Nanobody variants against ribosomal protein bS16

A leucine in a loop of small ribosomal subunit protein bS16, from Fusobacteriota, sat amid the aromatic side chains of the starting nanobody. All structures and binding changes described here are predictions of a computational model, not laboratory observations.

Target sequence: MIKLRLTRFGRKKVPFYRIAAMEVLTKRDGKPVAYVGTYNPLLAENNVVLNEEEILRFLSNGAQPTRTVKSLLEKAGVWAKFEDSKKK

Starting nanobody: QVQLQESGGGLVQAGGSLRLSCAASGTTDSINYMGWYRQAPGKERELVAGILRSGRTYYADSVKSRFTISRDNAKNTVYLQMNSLKPEDTAVYYCAAKWSLYDLDFYWGQGTQVTVSS

Structure prediction before any mutation:
């Protein structure tokens, strides 16, 4: 099972995050399957960048976002697109 | 309910100095992130400087070495000392706060005008 979670990027105490797709059994320091976005908490605008196509692909294959990542996807409208894509 | 109030803006000649202050009210808890942002007419609101409760600071490259951010954690108050002011620094300056860097939204002040004449 894949989770979509925030990971701290750059060990230089810069509050910059990536959104990582990770296997559930992977150790905290383990390699993610992919990076699908970024989050910079200090920017007033354009503080989230999402690879929407990759995120929708992971979600359609059963990937589970953490609460924080789900909030990012909801604000960006990607979660609504995922919910819409489940119509058949 | 967190409310932010800026003060200290005004008109100053190029090369001059101003000190901005922003006090948070509506809480007794210490706010983790406080910062200053500015917006000139027709431009996006940009980071000027930010500071964490720990004292860690962040600066935009355009103001590095000229501006100094500081805070008084007991008063939930953040300060911006602005030296060697340039006409390009003219903008509305906004105080901002977050309880946590994981919070997606800022609390914003109403803004204070800074005008630097040539």

That leucine, target L42, touched binder Y33, Y37, L47, Y58 and F106, while CDR3 reached across target Y39 toward the helical residues L72 and K75. Numbering is sequential along each chain, not by an antibody scheme. Each variant was made by mutating the template, the best binder up to that point.

Variant 1 changed L to S at position 104 in CDR3, where leucine had rested against target Y39, L72 and K75. The result was a predicted gain, and it became the template. Serine kept the Y39 contact and made a backbone hydrogen bond to target N47, so a smaller residue may have let the loop settle differently.

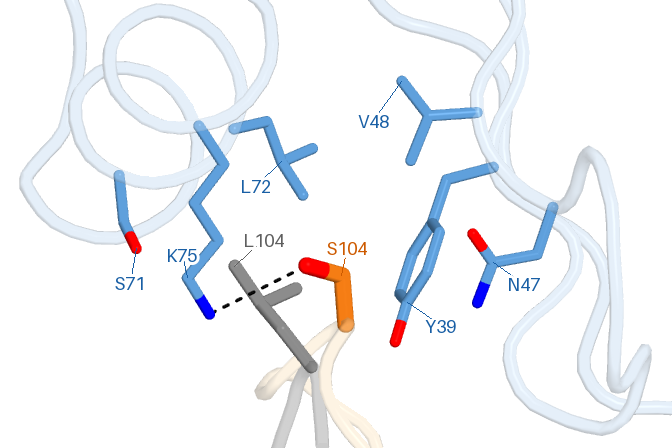
L to S at position 104, with the old side chain gray, the new one orange, and target residues including Y39, N47 and L72 blue. Only one of the repeated predictions is pictured each time, with dashes for its possible hydrogen bonds; the description keeps to bonds found in a majority of the models.

Variant 2 combined Y to N at position 58 in CDR2 with L to G at position 101 in CDR3. The tyrosine had touched target P15 and L42, while the leucine had touched P15 and P41 and made a backbone hydrogen bond to Y39. A large predicted loss followed. The binder could not be placed reliably, possibly because both mutations stripped nonpolar cover from target P15.

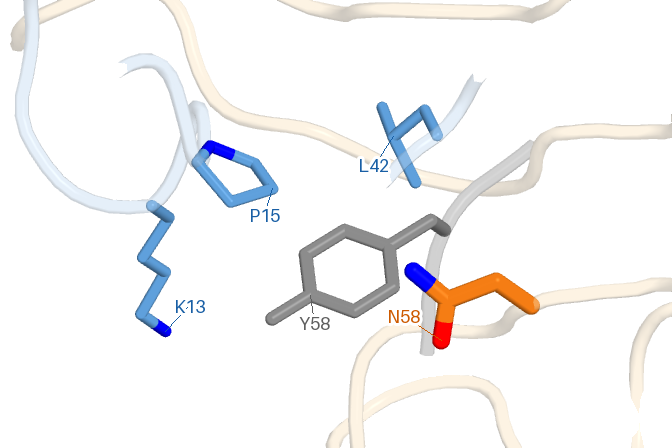
Y to N at position 58, with target K13, P15 and L42.

Variant 3 carried W to K at position 99 and L to W at position 101, both in CDR3. W99 had no lasting target contact, and L101 lay against target P15 and P41. The pair gave a predicted gain and entered the template. K99 also lacked a steady partner, but W101 kept leucine's contacts, reached target L42 and hydrogen-bonded to Y17. A broad ring suits proline surfaces and plausibly helped, though neither mutation was tested alone.

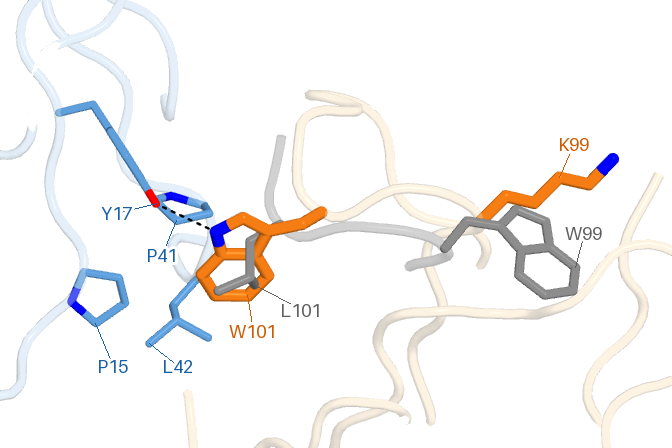
L to W at position 101 and W to K at position 99, with target P15, Y17, P41 and L42.

Variant 4 changed T to I at position 28 in CDR1, which had no steady contact, and S to V at position 104, which had a backbone bond to target N47. This brought a predicted loss. I28 found no partner, while valine kept the bond and added target V48 and K75, so the extra packing did not explain the result.

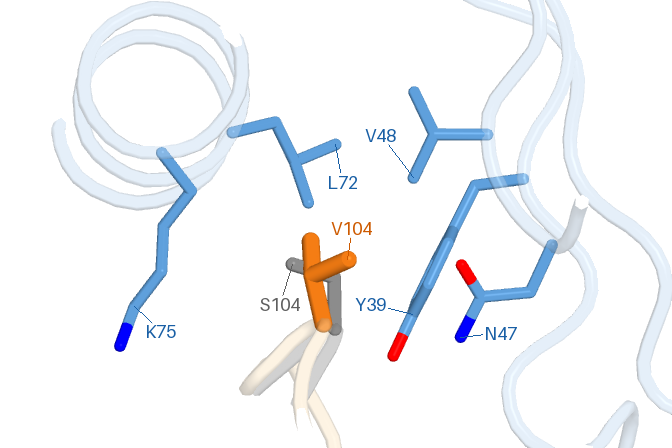
S to V at position 104, with target N47, V48 and K75.

Variant 5 introduced W to Y at position 101 and D to Y at position 103. The tryptophan had covered target P15, P41 and L42, and the aspartate had formed a salt bridge with K75 and a backbone bond to Y39. The predicted loss was large. Y101 packed similarly but lost the hydrogen bonds to target Y17 and Y39, and Y103 touched T68 and made only a backbone bond to K75. Disturbed polar contacts were a likely cause.

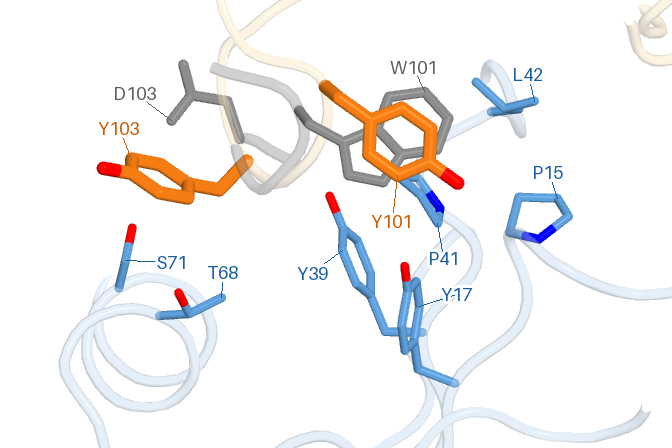
W to Y at position 101 and D to Y at position 103, with target P15, Y17, Y39 and T68.

Variant 6 joined S to R at position 54 and R to T at position 56, both in CDR2, with S to V at position 104. S54 had no regular partner, R56 lay near the like-charged target R8, and S104 bonded to target N47. It came out as a predicted loss. Neither new CDR2 residue engaged the target, and valine added target V48 and L72. Any relief of charge repulsion was apparently insufficient.

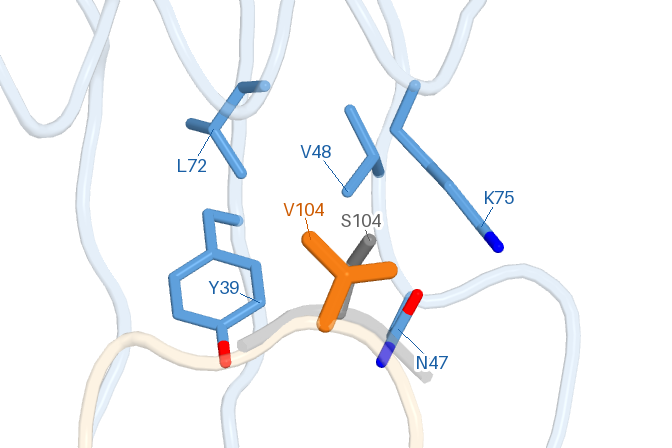
S to V at position 104, with target N47, V48 and L72.

Variant 7 changed only S to N at position 104, the site of the backbone bond to target N47. A predicted loss resulted. Asparagine hydrogen-bonded to target N47 and K75, but binder W101 lost its backbone bond to Y39, and framework packing on target L42 and A44 thinned. The new bonds may have come at the expense of the fit elsewhere.

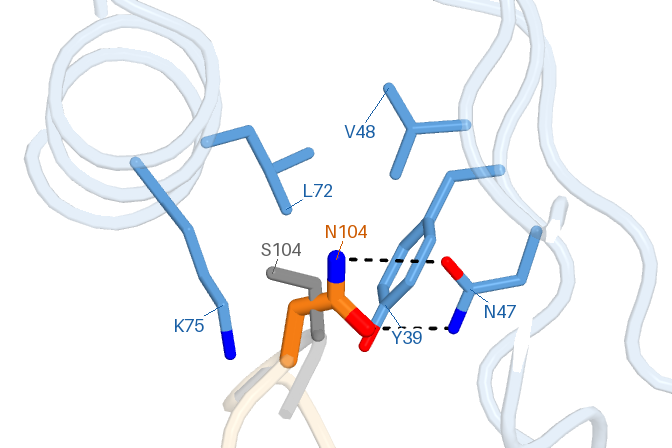
S to N at position 104, with target Y39, N47 and K75.

Variant 8 paired Y to F at position 102 with S to R at position 104. The tyrosine had lain against target L6, Y17 and T68, and the serine had bonded to N47. Together they produced a large predicted loss. Phenylalanine kept the same neighbours, and arginine added target V48 and K75. A positive charge beside that lysine, or the missing tyrosine hydroxyl, could have been responsible.

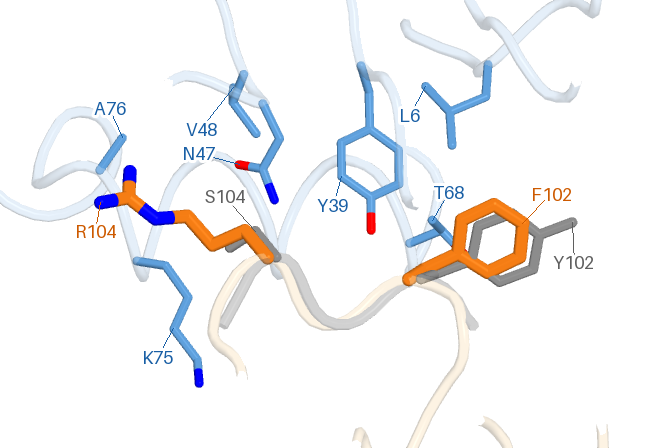
Y to F at position 102 and S to R at position 104, with target L6, V48, T68 and K75.

Variant 9 combined T to I at position 28, R to T at position 56 and S to V at position 104. T28 had no stable contact, R56 sat near target R8, and S104 bonded to target N47. The outcome was a predicted loss. Valine reached target V48, L72 and K75, but binder E44 approached target E45, a pairing of acids that may have offset the packing.

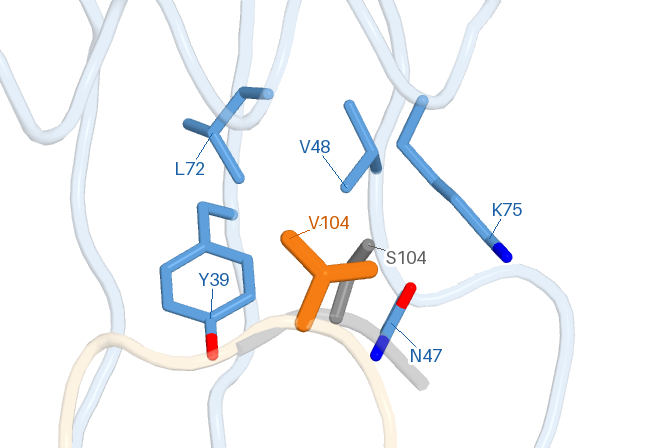
S to V at position 104, with target V48, L72 and K75.

Variant 10 changed D to P at position 103 and S to T at position 104. The aspartate had held target Y39 and K75, and the serine N47. This caused a large predicted loss. Proline packed against target L6, Y39, T68 and L72, but both positions lost their polar links, and binder K98 lost its bonds to target Y39 and P41. Proline, rigid and lacking an amide hydrogen, may have distorted CDR3.

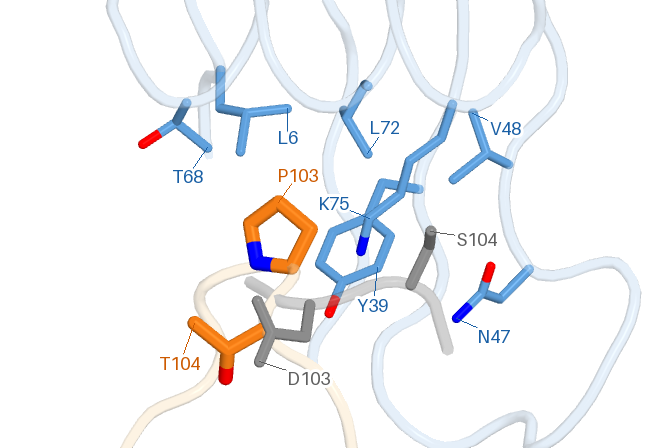
D to P at position 103 and S to T at position 104, with target Y39, N47, T68 and K75.

Variant 11 carried Y to N at position 33 in CDR1 and D to N at position 105 in CDR3. The tyrosine had leaned on target L42, whereas the aspartate only grazed K75. There was a large predicted loss, and no dependable binding geometry emerged. Removing a ring beside L42 seemed the likelier cause, although the lost charge could also have mattered.

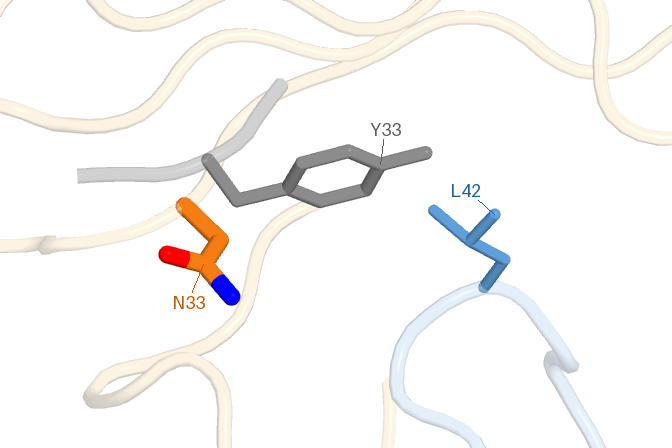
Y to N at position 33, with target L42.

Variant 12 made the single mutation S to V at position 104, where serine had its backbone bond to target N47. The model returned a large predicted loss. Valine lay against target S71 and L72, the N47 bond disappeared, and so did the backbone bond from binder W101 to target Y39. The new packing perhaps failed to repay those bonds in this template.

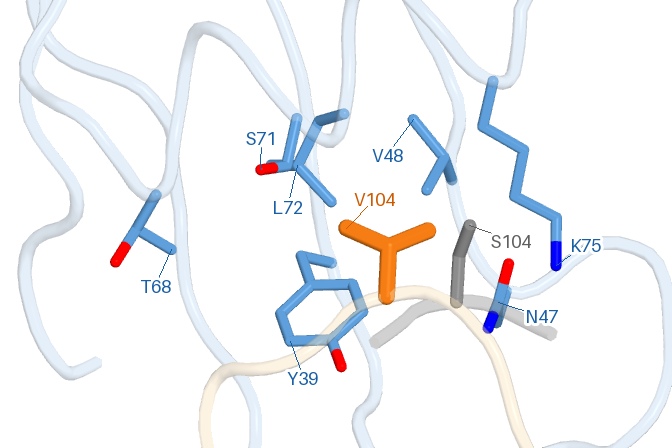
S to V at position 104, with target Y39, N47, S71 and L72.

Variant 13 changed L to F at position 52 in CDR2, W to L at position 101 and S to L at position 104. L52 had no persistent contact, W101 spanned target P15, Y17, P41 and L42, and S104 bonded to N47. It registered a predicted loss. F52 met target P15 and L42 as binder Y58 left them, L101 missed Y17 and L42, and L104 exchanged the N47 bond for packing on Y39, S71 and L72. The new ring may merely have displaced an existing one.

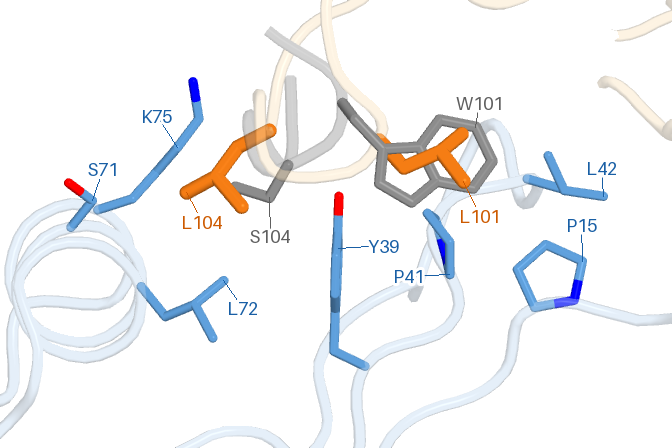
W to L at position 101 and S to L at position 104, with target P15, Y39, L42 and L72.

Variant 14 combined N to L at position 32 in CDR1, R to T at position 56 and S to V at position 104. N32 had no steady partner, R56 was near target R8, and S104 bonded to target N47. This yielded a predicted gain and became the template. Valine traded that bond for packing on target S71 and L72, and binder E44 hydrogen-bonded to target N46. Neither L32 nor T56 held the target. Related variants without L32 had been predicted losses, suggesting an indirect role for it, but the contacts did not explain the gain.

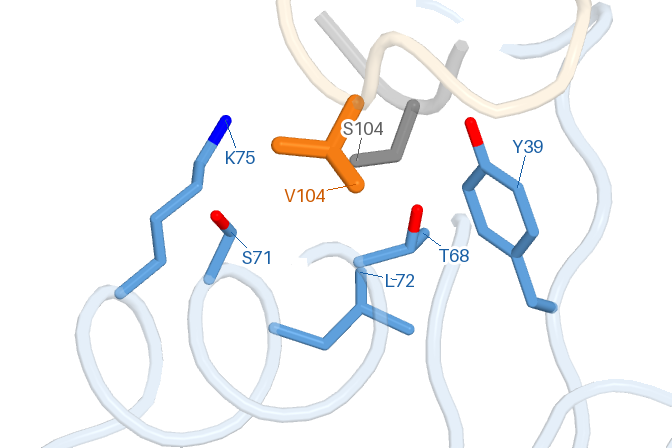
S to V at position 104, with the old binder laid onto the new pose beside target S71, L72 and K75.

Variant 15 introduced Y to F at position 102, V to F at position 104 and D to N at position 105. Y102 had touched target L6, Y17 and T68, V104 had touched S71 and L72, and D105 had formed a salt bridge with K75. A predicted loss followed. F104 reached target L6, Y39, N47 and L72, but position 102 lost a backbone bond to T68 and the salt bridge vanished, which probably outweighed the added packing.

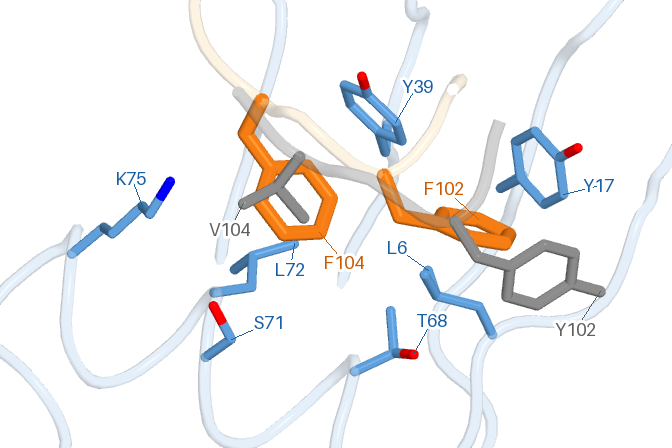
V to F at position 104 and Y to F at position 102, with target L6, Y39, T68 and L72.

Variant 16 changed Y to D at position 33, W to I at position 101 and V to L at position 104. Y33 had touched target L42, W101 had covered P15, Y17, P41 and L42, and V104 had met S71 and L72. The predicted loss was large, with no trustworthy placement of the binder. Removing rings around L42 and putting a charge beside it was a plausible cause.

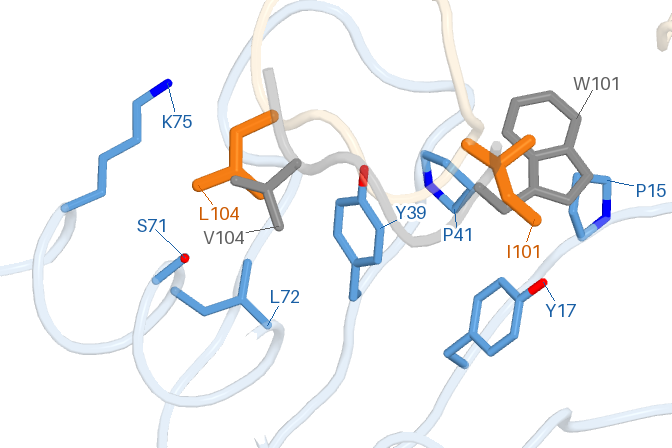
W to I at position 101 and V to L at position 104, with target P15, Y17, P41 and L72.

Variant 14 was the best design overall, a large predicted gain over the start. It carried the new residues L32, T56, K99, W101 and V104, and its interface was modelled with confidence.

Final nanobody: QVQLQESGGGLVQAGGSLRLSCAASGTTDSILYMGWYRQAPGKERELVAGILRSGTTYYADSVKSRFTISRDNAKNTVYLQMNSLKPEDTAVYYCAAKKSWYDVDFYWGQGTQVTVSS

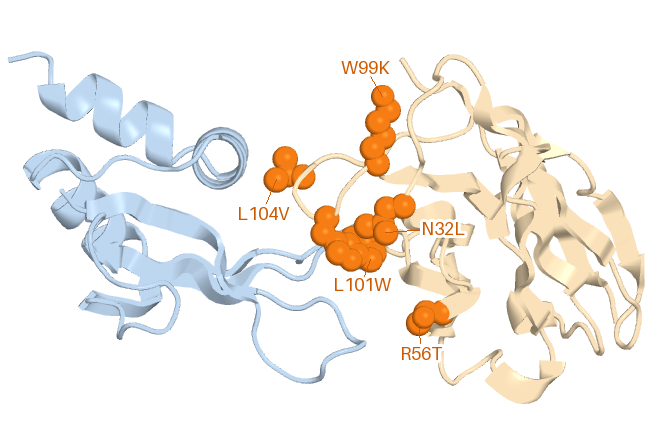
The whole final complex, with the target pale blue, the binder pale orange and side chains that differ from the start as orange spheres.

The predictions favored aromatic cover for target L42, P15 and P41, supplied by binder Y33, Y58, W101 and F106, with framework Y37, R45 and W108 against target A44. They also favored a CDR3 that kept its polar anchors: K98 bonded to target Y39 and the P41 backbone, Y102 lay against target L6, Y17 and T68, and aspartate at 103 or 105 paired with target K75.

Binder position 104 depended on context. Serine was preferred to the original leucine, valine succeeded only alongside L32 and T56, and added contacts there were a poor guide to predicted binding. The predictions disfavored variants that removed the rings at 33, 58 or 101, replaced either of those aspartates, or put arginine beside target K75, although each of these lessons came from combined mutations.